# A nanobody against an AD domain-containing protein from Ciona

The surface covered by the nanobody combined hydrophobic side chains from helices, strands and loops with several charged groups. It belonged to an AD domain-containing protein from Ciona, whose sequence here may represent a single domain. All structures were predictions, and all outcomes were computed from them rather than measured.

Target sequence: KEWVGYSVNEILKLLNTKVEIVLKNGKKVTGSVYTIDPVTHTIVVYQDQKISTIFGHSVKSVEVLIESTQQMREKLDKLLEKNEKLFDHEYLRSRKLELEKWFVKNRIPIEISDDKLCVADVVTILPPYDVDSCHASNEIILSRIQKLISTMPQ

Starting nanobody: QVQLQESGGGLEQAGDSLRLSCAASGLTSGLTITGWFRQAPGKEREFVAYINGSGDSTYYTNSVKGRFTISRDNAKNTVYLQMNSLKPEDTAVYYCARARDLAEILFQEDVKYWGQGTQVTVSS

Structure prediction before any mutation:
């Protein structure tokens, strides 16, 4: 059965599953299915911290390796949410300003330099400005900055 | 016990220069990081600059960068803040602080050794 011949119901069963996609050129792609366009059968997969788009006409076959689980769904949703925030310029601008305001309230020397927040040249905070976005060589200072960020009121 | 004594504050006009001193006495072994802070009327005390024990690592908040210079004289156990091109917004009580590590200076609620402060007033 040709991949582009799959019905909407068959496509929906593949969402949030880990699959192996064999392309017509013989290449194989393994990843978690995020979505499938029901008209073109284009597949959006998450693989190796990347989102990849595979055009439906290039697909020879799709095989399910791991059925969807609640844990896989939650993990994929968190990763895609973080990636979505990286491209939301209004979110990033607002987050940067709120984080600067929070650090000023706590009397930590914080400065904005382009899209970076810098703490006294020893910590750099990059988009999307969450706990995992902090970079520092001093682990004690890093940990304290991360704790401060985690306690910011939402 | 450790004592920190600031000196050099005063009344200056905008564009003038002033040098503050922070002399440390007592058991200062291990208290190698020195920070300058200031508190303007009606505001919270804010960080200004720091210098490490060897003097080869310094940092200045943006509002003073290029105008203020922090330095040290280890023989006198004294740290200086040279304040050039003074502005009215530099008006504040200036405090020095000594700490064992940079984290204490950056998180000023952890600082245990403060001077009494010296007033700097800059008129327009």
């Amino acid at each position: 059965k040709e991949w582009v011949g799959y019905s909407v119901n068959e496509i929906l069963k593949l969402l949030n599953t880990k699959v192996e996609i064999v392309l017509k050129n013989g290449k194989k792609v393994t990843g978690s299915v995020y979505t499938i366009d029901p008209v073109t059968h284009t597949i959006v997969v998450y693989q190796d911290q990347k989102i990849s788009t595979i055009f439906g006409h290039s697909v020879k076959s799709v095989e399910v390796l791991i059925e969807s689980t609640q844990q896989m769904r939650e993990k994929l949703d968190k990763l895609l949410e973080k990636n979505e925030k990286l491209f939301d310029h209004e979110y990033l601008r607002s987050r940067k300003l709120e984080l600067e305001k929070w650090f000023v309230k706590n009397r930590i020397p914080i400065e904005i330099s382009d899209d970076k927040l810098c703490v006294a040249d020893v910590v750099t905070i990059l988009p999307p400005y969450d706990v995992d976005s902090c970079h520092a060589s001093n682990e004690i200072i890093l940990s304290r900055i991360q704790k401060l960020i985690s306690t910011m009121p939402q | 016990q450790v004592q920190l004594q600031e000196s050099g504050g005063g009344l200056e006009q905008a564009g003038d220069s002033l040098r503050l001193s922070c002399a440390a006495s007592g058991l200062t072994s291990g208290l190698t990081i020195t920070g300058w802070f200031r508190q303007a009327p009606g505001k919270e005390r804010e960080f200004v600059a720091y210098i490490n024990g060897s003097g080869d690592s310094t940092y200045y908040t943006n509002s003073v960068k290029g105008r203020f210079t922090i330095s040290r004289d280890n023989a006198k156990n004294t740290v200086y803040l040279q304040m050039n091109s003074l502005k009215p917004e530099d008006t504040a009580v200036y405090y020095c602080a000594r700490a064992r590590d940079l984290a204490e200076i950056l998180f000023q609620e952890d600082v245990k050794y403060w001077g009494q402060g010296t007033q700097v007033t800059v008129s327009s």

Residues were numbered sequentially along each chain, not by an antibody scheme. Edits always refer to the binder, and each mutant was compared with its parent, the best design up to that point.

At the start, the binder's CDR3 lay against the target's Ile108, Pro109, Ala120, Ile141 and Ile145 and reached its Arg107 and Arg144. CDR2 and the framework added contacts around the target's Arg107, Pro109, Glu111, Ala120 and Asp121.

## CDR3 and the two target arginines

With Phe107→Val, the mutant underperformed by a wide margin in silico. The phenylalanine had rested on the target's Ile108, Arg144 and Ile145, whereas valine gave no reliable model of the complex. The short side chain probably could not fill the space occupied by the ring.

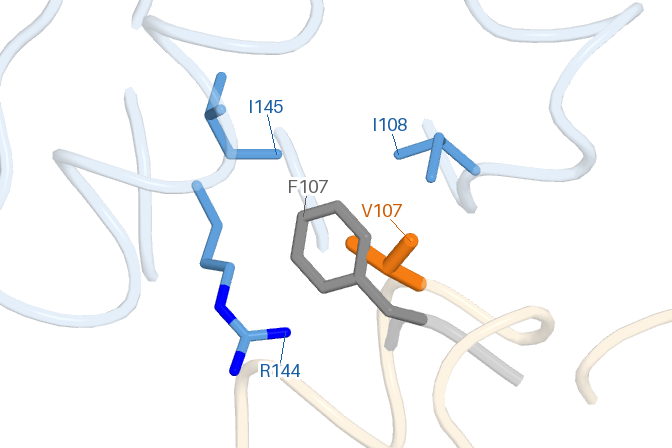
Phe107→Val near the target's Ile108, Arg144 and Ile145, with the old side chain in gray, the new one in orange and target residues in blue. Each close-up shows one of several predicted models, with close polar atoms joined by dashes; the discussion ignores those that don't recur across predictions.

Gln108→Arg underperformed severely in silico. The glutamine had lain against the target's Arg107 and hydrogen-bonded to it, and the mutant could not be placed with confidence. Repulsion between two neighboring positive charges was a plausible cause.

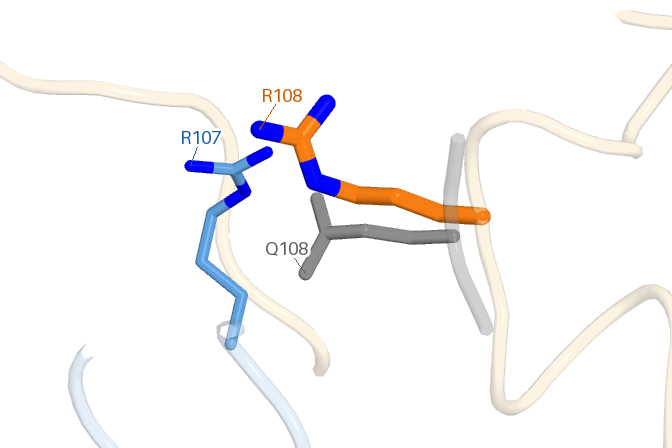
Gln108→Arg beside the target's Arg107.

Ile33→Tyr, Thr58→Ile and Ala103→Val together performed on a par with the parent, which was retained. Positions 33 and 58 made no stable contact before or after. Valine packed against the target's Ile140 and Ile141, which alanine had only grazed. The binder's Thr61 gained a hydrogen bond to target Glu111, while its Gln108 lost the one to target Arg107, so the contacts shifted without net benefit.

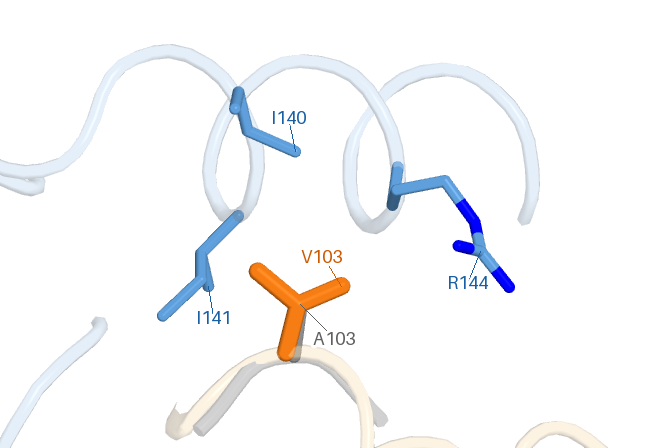
Ala103→Val with the target's Ile140, Ile141 and Arg144.

The Phe107→Tyr mutant fell far short of the parent in silico. No dependable pose replaced the packing on the target's Ile108, Arg144 and Ile145, although only a hydroxyl had been added. Taken with the valine result, this suggested a snug, nonpolar site sensitive to both lost volume and added polar bulk.

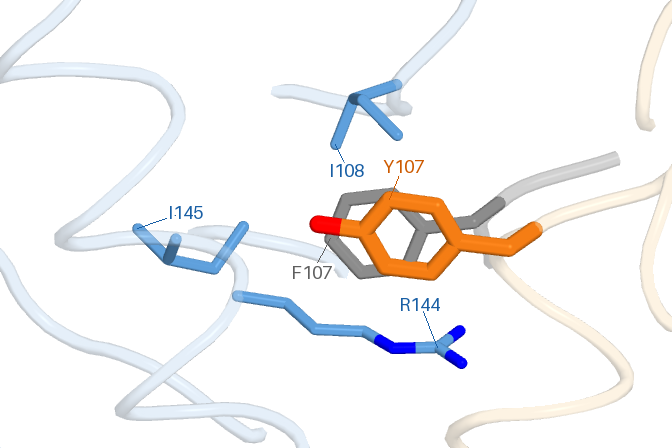
Phe107→Tyr with the target's Ile108, Arg144 and Ile145.

Asp110→Glu underperformed in silico. Both acids formed a salt bridge with the target's Arg144, so the contacts did not explain the difference. The longer, more flexible glutamate may have paid more to hold the same pairing.

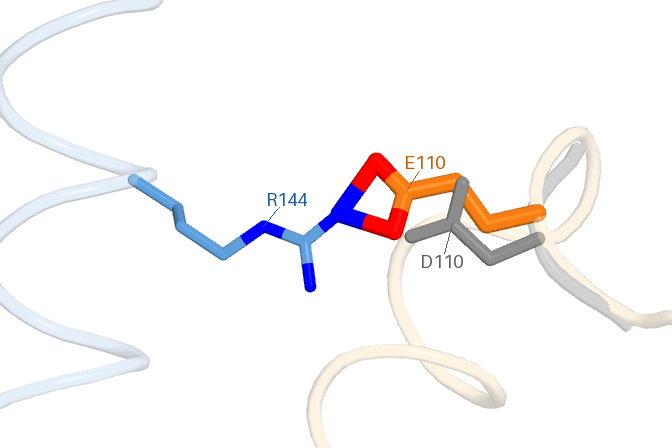
Asp110→Glu opposite the target's Arg144.

## The strand face and the adjoining helix

Combining Tyr50→Lys, Tyr59→Ile and Phe107→Val produced a mutant that underperformed heavily, with no trustworthy pose. In CDR2, Tyr50 had brushed the target's Ala120 and Val122, while Tyr59 had hydrogen-bonded to its Glu111 and packed on its Ala120 and Asp121. Since Phe107→Val had been highly damaging alone, little could be learned about the other two edits.

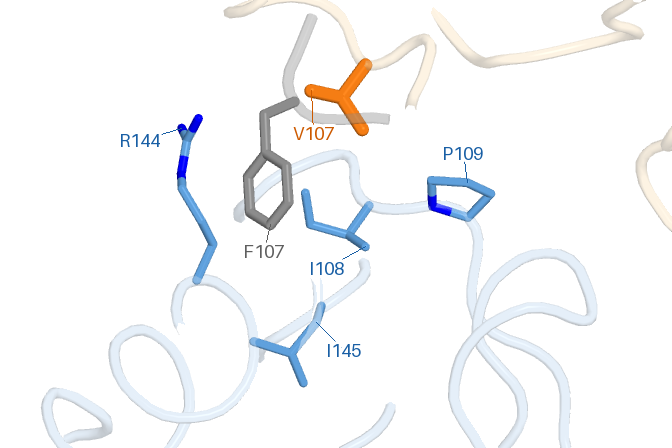
Phe107→Val, laid onto the earlier design's pose, with the target's Ile108, Pro109, Arg144 and Ile145.

Leu106→Tyr also ranked far below the parent in silico. Leucine had sat among the target's Pro109, Ala120 and Ile141, and tyrosine left the complex without a credible arrangement. A long, rigid ring with a polar tip was probably too much for this hydrophobic recess.

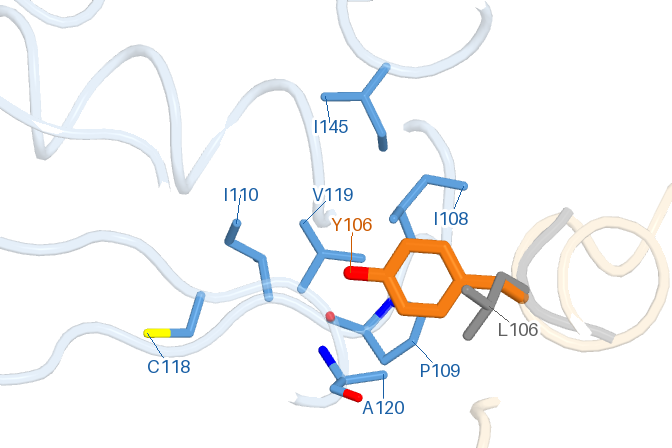
Leu106→Tyr, laid onto the earlier design's pose, among the target's Ile108, Pro109, Ile110, Cys118, Val119, Ala120 and Ile145.

The mutant carrying Leu102→Trp, Phe107→His and Asp110→Lys greatly underperformed in silico and could not be positioned reliably. It enlarged the residue that had touched target Ile141, made the ring at 107 more polar, and reversed the charge facing target Arg144. Any of these could have been responsible.

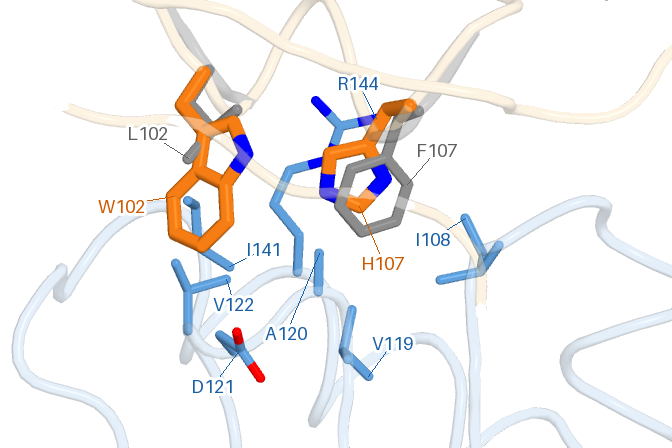
Leu102→Trp and Phe107→His, laid onto the earlier design's pose, with the target's Ile108, Val119, Ala120, Asp121, Val122, Ile141 and Arg144.

Thr32→Asn, Ala103→Glu and Leu106→Ile together outperformed the parent in silico, and all three were carried forward. Glu103 packed on the target's Ile140, Ile141 and Arg144 and formed a salt bridge with that arginine. Glutamate seemed suited to this boundary, offering methylenes to the isoleucines and a carboxylate to the charge. Ile106 kept target Pro109 but exchanged Ala120 and Ile141 for the strand residues Val119 and Val122. Position 32 stayed out of steady contact.

Elsewhere, the binder's Tyr50 gained a hydrogen bond to target Asp121, its Leu102 left target Ile141, and its Gln108 lost the hydrogen bond to target Arg107. No single edit could be credited with the gain.

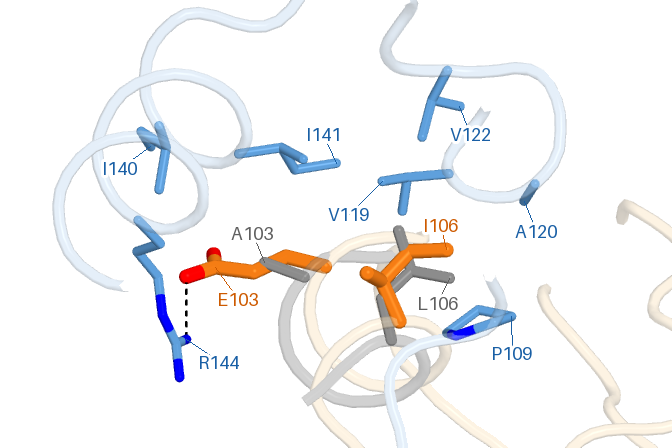
Leu106→Ile and Ala103→Glu with the target's Pro109, Val119, Ala120, Val122, Ile140, Ile141 and Arg144.

Against this new parent, Glu103→Val, Ile106→Leu and Glu109→Asp underperformed in silico. Valine kept the packing on the target's Ile140 and Ile141 but lost both contacts with its Arg144, and leucine retained only target Pro109. Either acid at binder position 109 paired with target Arg107, making the losses at 103 and 106 the likelier explanation.

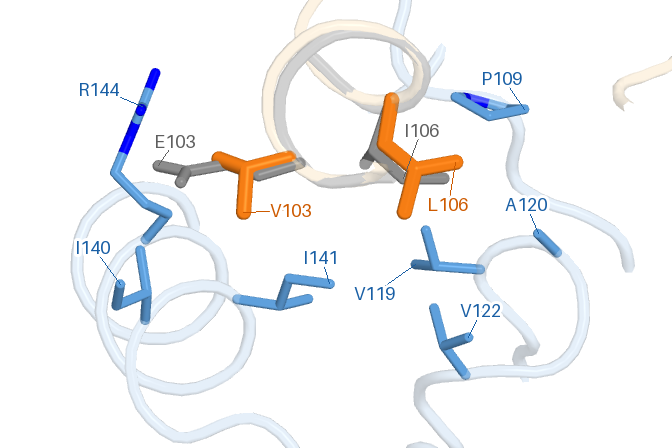
Ile106→Leu and Glu103→Val with the target's Pro109, Val119, Ala120, Val122, Ile140, Ile141 and Arg144.

## CDR2 and the margins of CDR3

Tyr50→Leu, Thr58→Asn and Leu102→Tyr left the mutant far behind the parent in silico. Leu50 packed on target Pro109 but could not supply the hydrogen bond to target Asp121. Position 58 moved its glancing contact from target Asp121 to Glu111, and Tyr102 added the target's Ala120 and Asp121 to the existing contact with Val122.

The surrounding network also rearranged. The binder's Tyr59 traded its hydrogen bond to target Glu111 for one to the Asp121 backbone. Its Tyr60 backbone and Lys65 engaged target Glu111, while its Asn62 stopped packing there and its Glu103 stopped packing on target Arg144. The new contacts apparently did not compensate for those displaced.

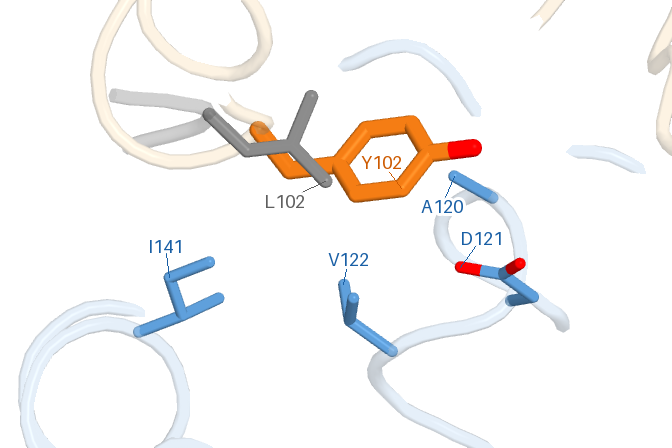
Leu102→Tyr with the target's Ala120, Asp121, Val122 and Ile141.

Val111→Ile outperformed the parent in silico and was kept. Neither side chain touched the target steadily, yet the binder's Tyr59 gained a hydrogen bond to the backbone of target Ala120, and its Ile106 reached target Ile141. The effect was presumably indirect, perhaps through the extra carbon adjusting how CDR3 packed.

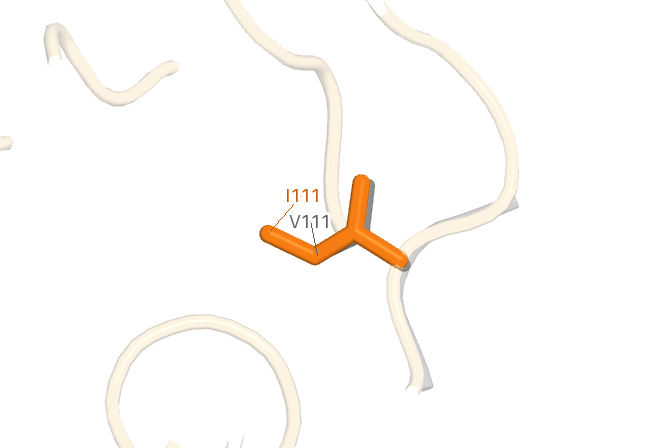
Val111→Ile, with no target residue close enough to be drawn.

With Tyr59→Lys, Glu103→Asp and Asp110→Tyr, the mutant underperformed drastically and yielded no convincing complex. Tyr59 had made two hydrogen bonds, to the target's Glu111 and Ala120 backbone, and both acids had paired with target Arg144. Removing one acid and shortening the other may have compounded the loss of the tyrosine.

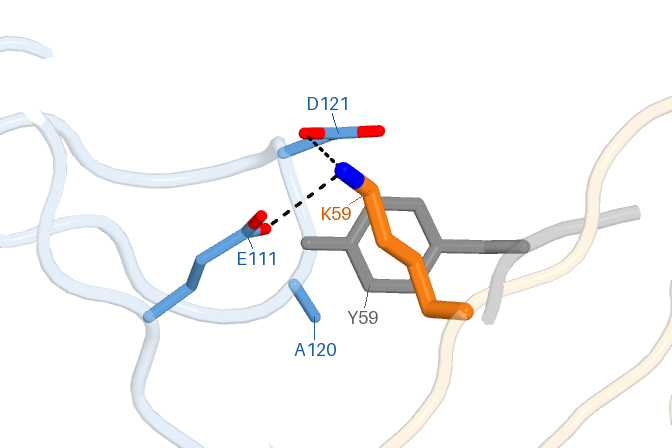
Tyr59→Lys with the target's Glu111, Ala120 and Asp121.

A mutant with Ile106→Val, Phe107→Ile and Asp110→Arg likewise fared far worse in silico, and its pose was uncertain. The edits shrank two side chains that had covered the target's hydrophobic patch and set a positive charge opposite its Arg144. Their separate costs could not be resolved.

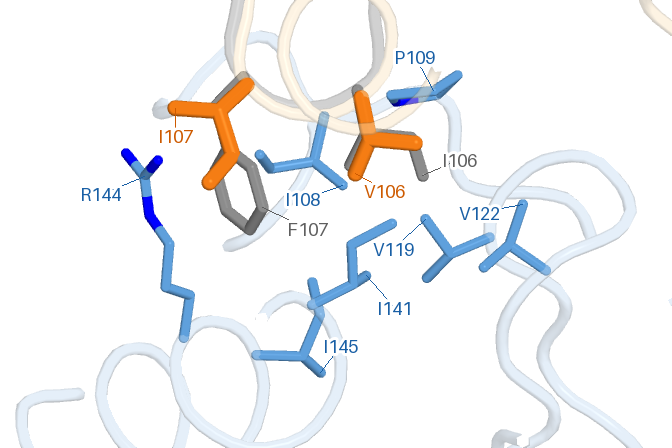
Ile106→Val and Phe107→Ile, laid onto the earlier design's pose, with the target's Ile108, Pro109, Val119, Val122, Ile141, Arg144 and Ile145.

Thr58→Ile roughly matched the parent in silico and was not adopted. Neither residue made a lasting contact, so the added hydrophobic surface probably had nothing on the target to cover.

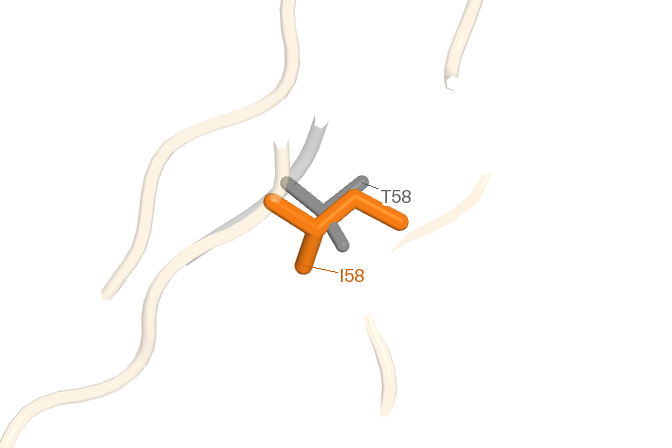
Thr58→Ile, with no target residue near enough to be drawn.

## The charged rim and the neighboring loops

The combination of Ile33→Tyr, Ser54→Gly and Glu109→Asp outperformed the parent in silico and replaced it. Positions 33 and 54 remained without steady contacts. Asp109 formed a salt bridge with target Arg107, which Glu109 had not held consistently in this parent, while the binder's Ile106 lost its contact with target Ile141. The shorter acid may have steadied the pairing, although Asp109 and Tyr33 had each appeared earlier in mutants that brought no gain, and none of the three edits was tested alone.

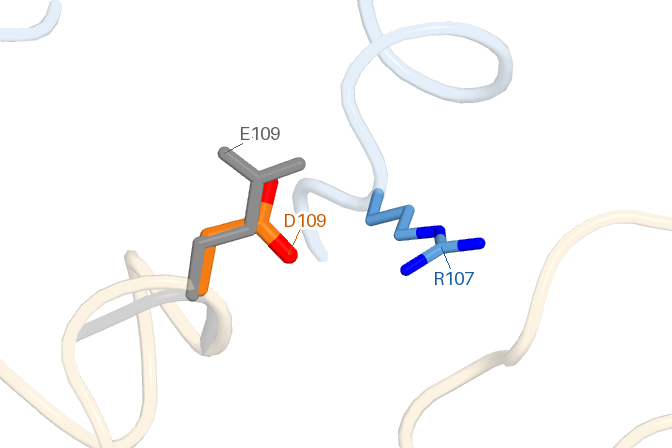
Glu109→Asp facing the target's Arg107.

Asn32→Asp, Glu103→Ala and Ile106→Leu underperformed this parent by a large margin. Position 32 still made no stable contact. Alanine gave up the salt bridge to target Arg144 and only skimmed target Ile141, while leucine left the target's Val119 and Val122 for Ile141. The binder's Leu102 gained target Ile141, its Phe107 lost it, and its Tyr59 lost the bond to the target's Ala120 backbone. This again supported Glu103 and Ile106 as a pair.

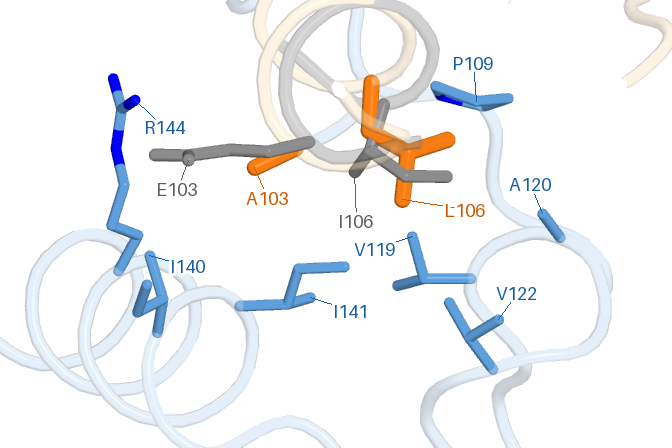
Ile106→Leu and Glu103→Ala with the target's Pro109, Val119, Ala120, Val122, Ile140, Ile141 and Arg144.

Tyr50→His, Gln108→Trp and Asp110→Gln resulted in a steep decline in silico, with no well-defined pose. The original residues had hydrogen-bonded to target Asp121, hydrogen-bonded to the backbone of target Arg107, and paired with target Arg144, respectively. A shorter ring, a bulkier side chain and a neutralized acid could each have contributed.

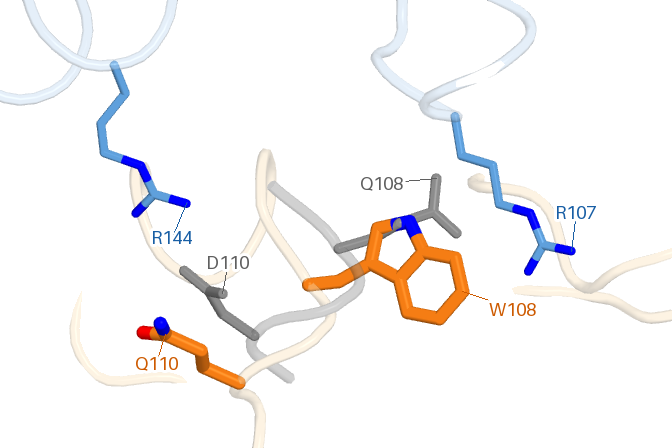
Gln108→Trp and Asp110→Gln with the target's Arg107 and Arg144.

## The interface as a whole

The best design carried Thr32→Asn, Ile33→Tyr, Ser54→Gly, Ala103→Glu, Leu106→Ile, Glu109→Asp and Val111→Ile. It far outperformed the starting nanobody in silico, and its interface was predicted with confidence.

Final nanobody: QVQLQESGGGLEQAGDSLRLSCAASGLTSGLNYTGWFRQAPGKEREFVAYINGGGDSTYYTNSVKGRFTISRDNAKNTVYLQMNSLKPEDTAVYYCARARDLEEIIFQDDIKYWGQGTQVTVSS

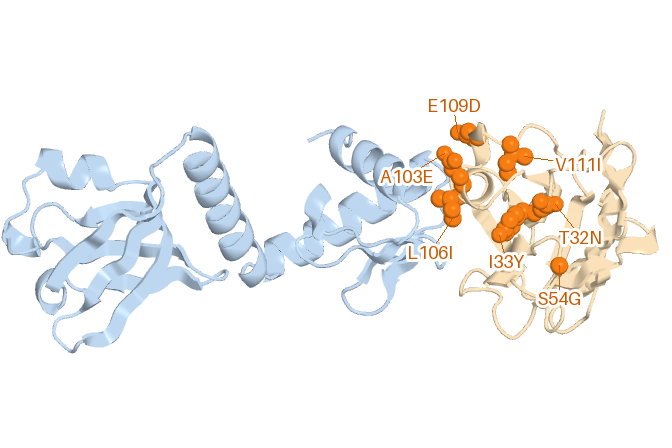
The final complex, with the target in pale blue, the binder in pale orange and side chains that differ from the start as orange spheres.

The predictions favored a closely fitted hydrophobic center in CDR3. Binder position 107 called for phenylalanine against the target's Ile108, Ile141, Arg144 and Ile145. Position 106 suited an aliphatic residue, with isoleucine reaching the target's Pro109, Val119 and Val122, flanked by the binder's Leu102 and Phe47. Isoleucine was preferred at binder position 111 despite making no steady contact.

Around this center, the models favored acids facing the target's arginines: Glu103 and Asp110 for Arg144, and Asp109 and the framework's Glu44 for Arg107, with neutral Gln108 alongside. The binder's Tyr50 and Tyr59 supplied hydrogen bonds to the target's Asp121, Glu111 and Ala120 backbone, with its Thr61 and Asn62 also bonding to that glutamate.

Single edits argued against valine or tyrosine at binder position 107, tyrosine at 106, arginine at 108 and a longer acid at 110. Removing the charge at 103 or 110, or replacing either CDR2 tyrosine at the interface, was also disfavored in the predictions, though only in combination with other edits.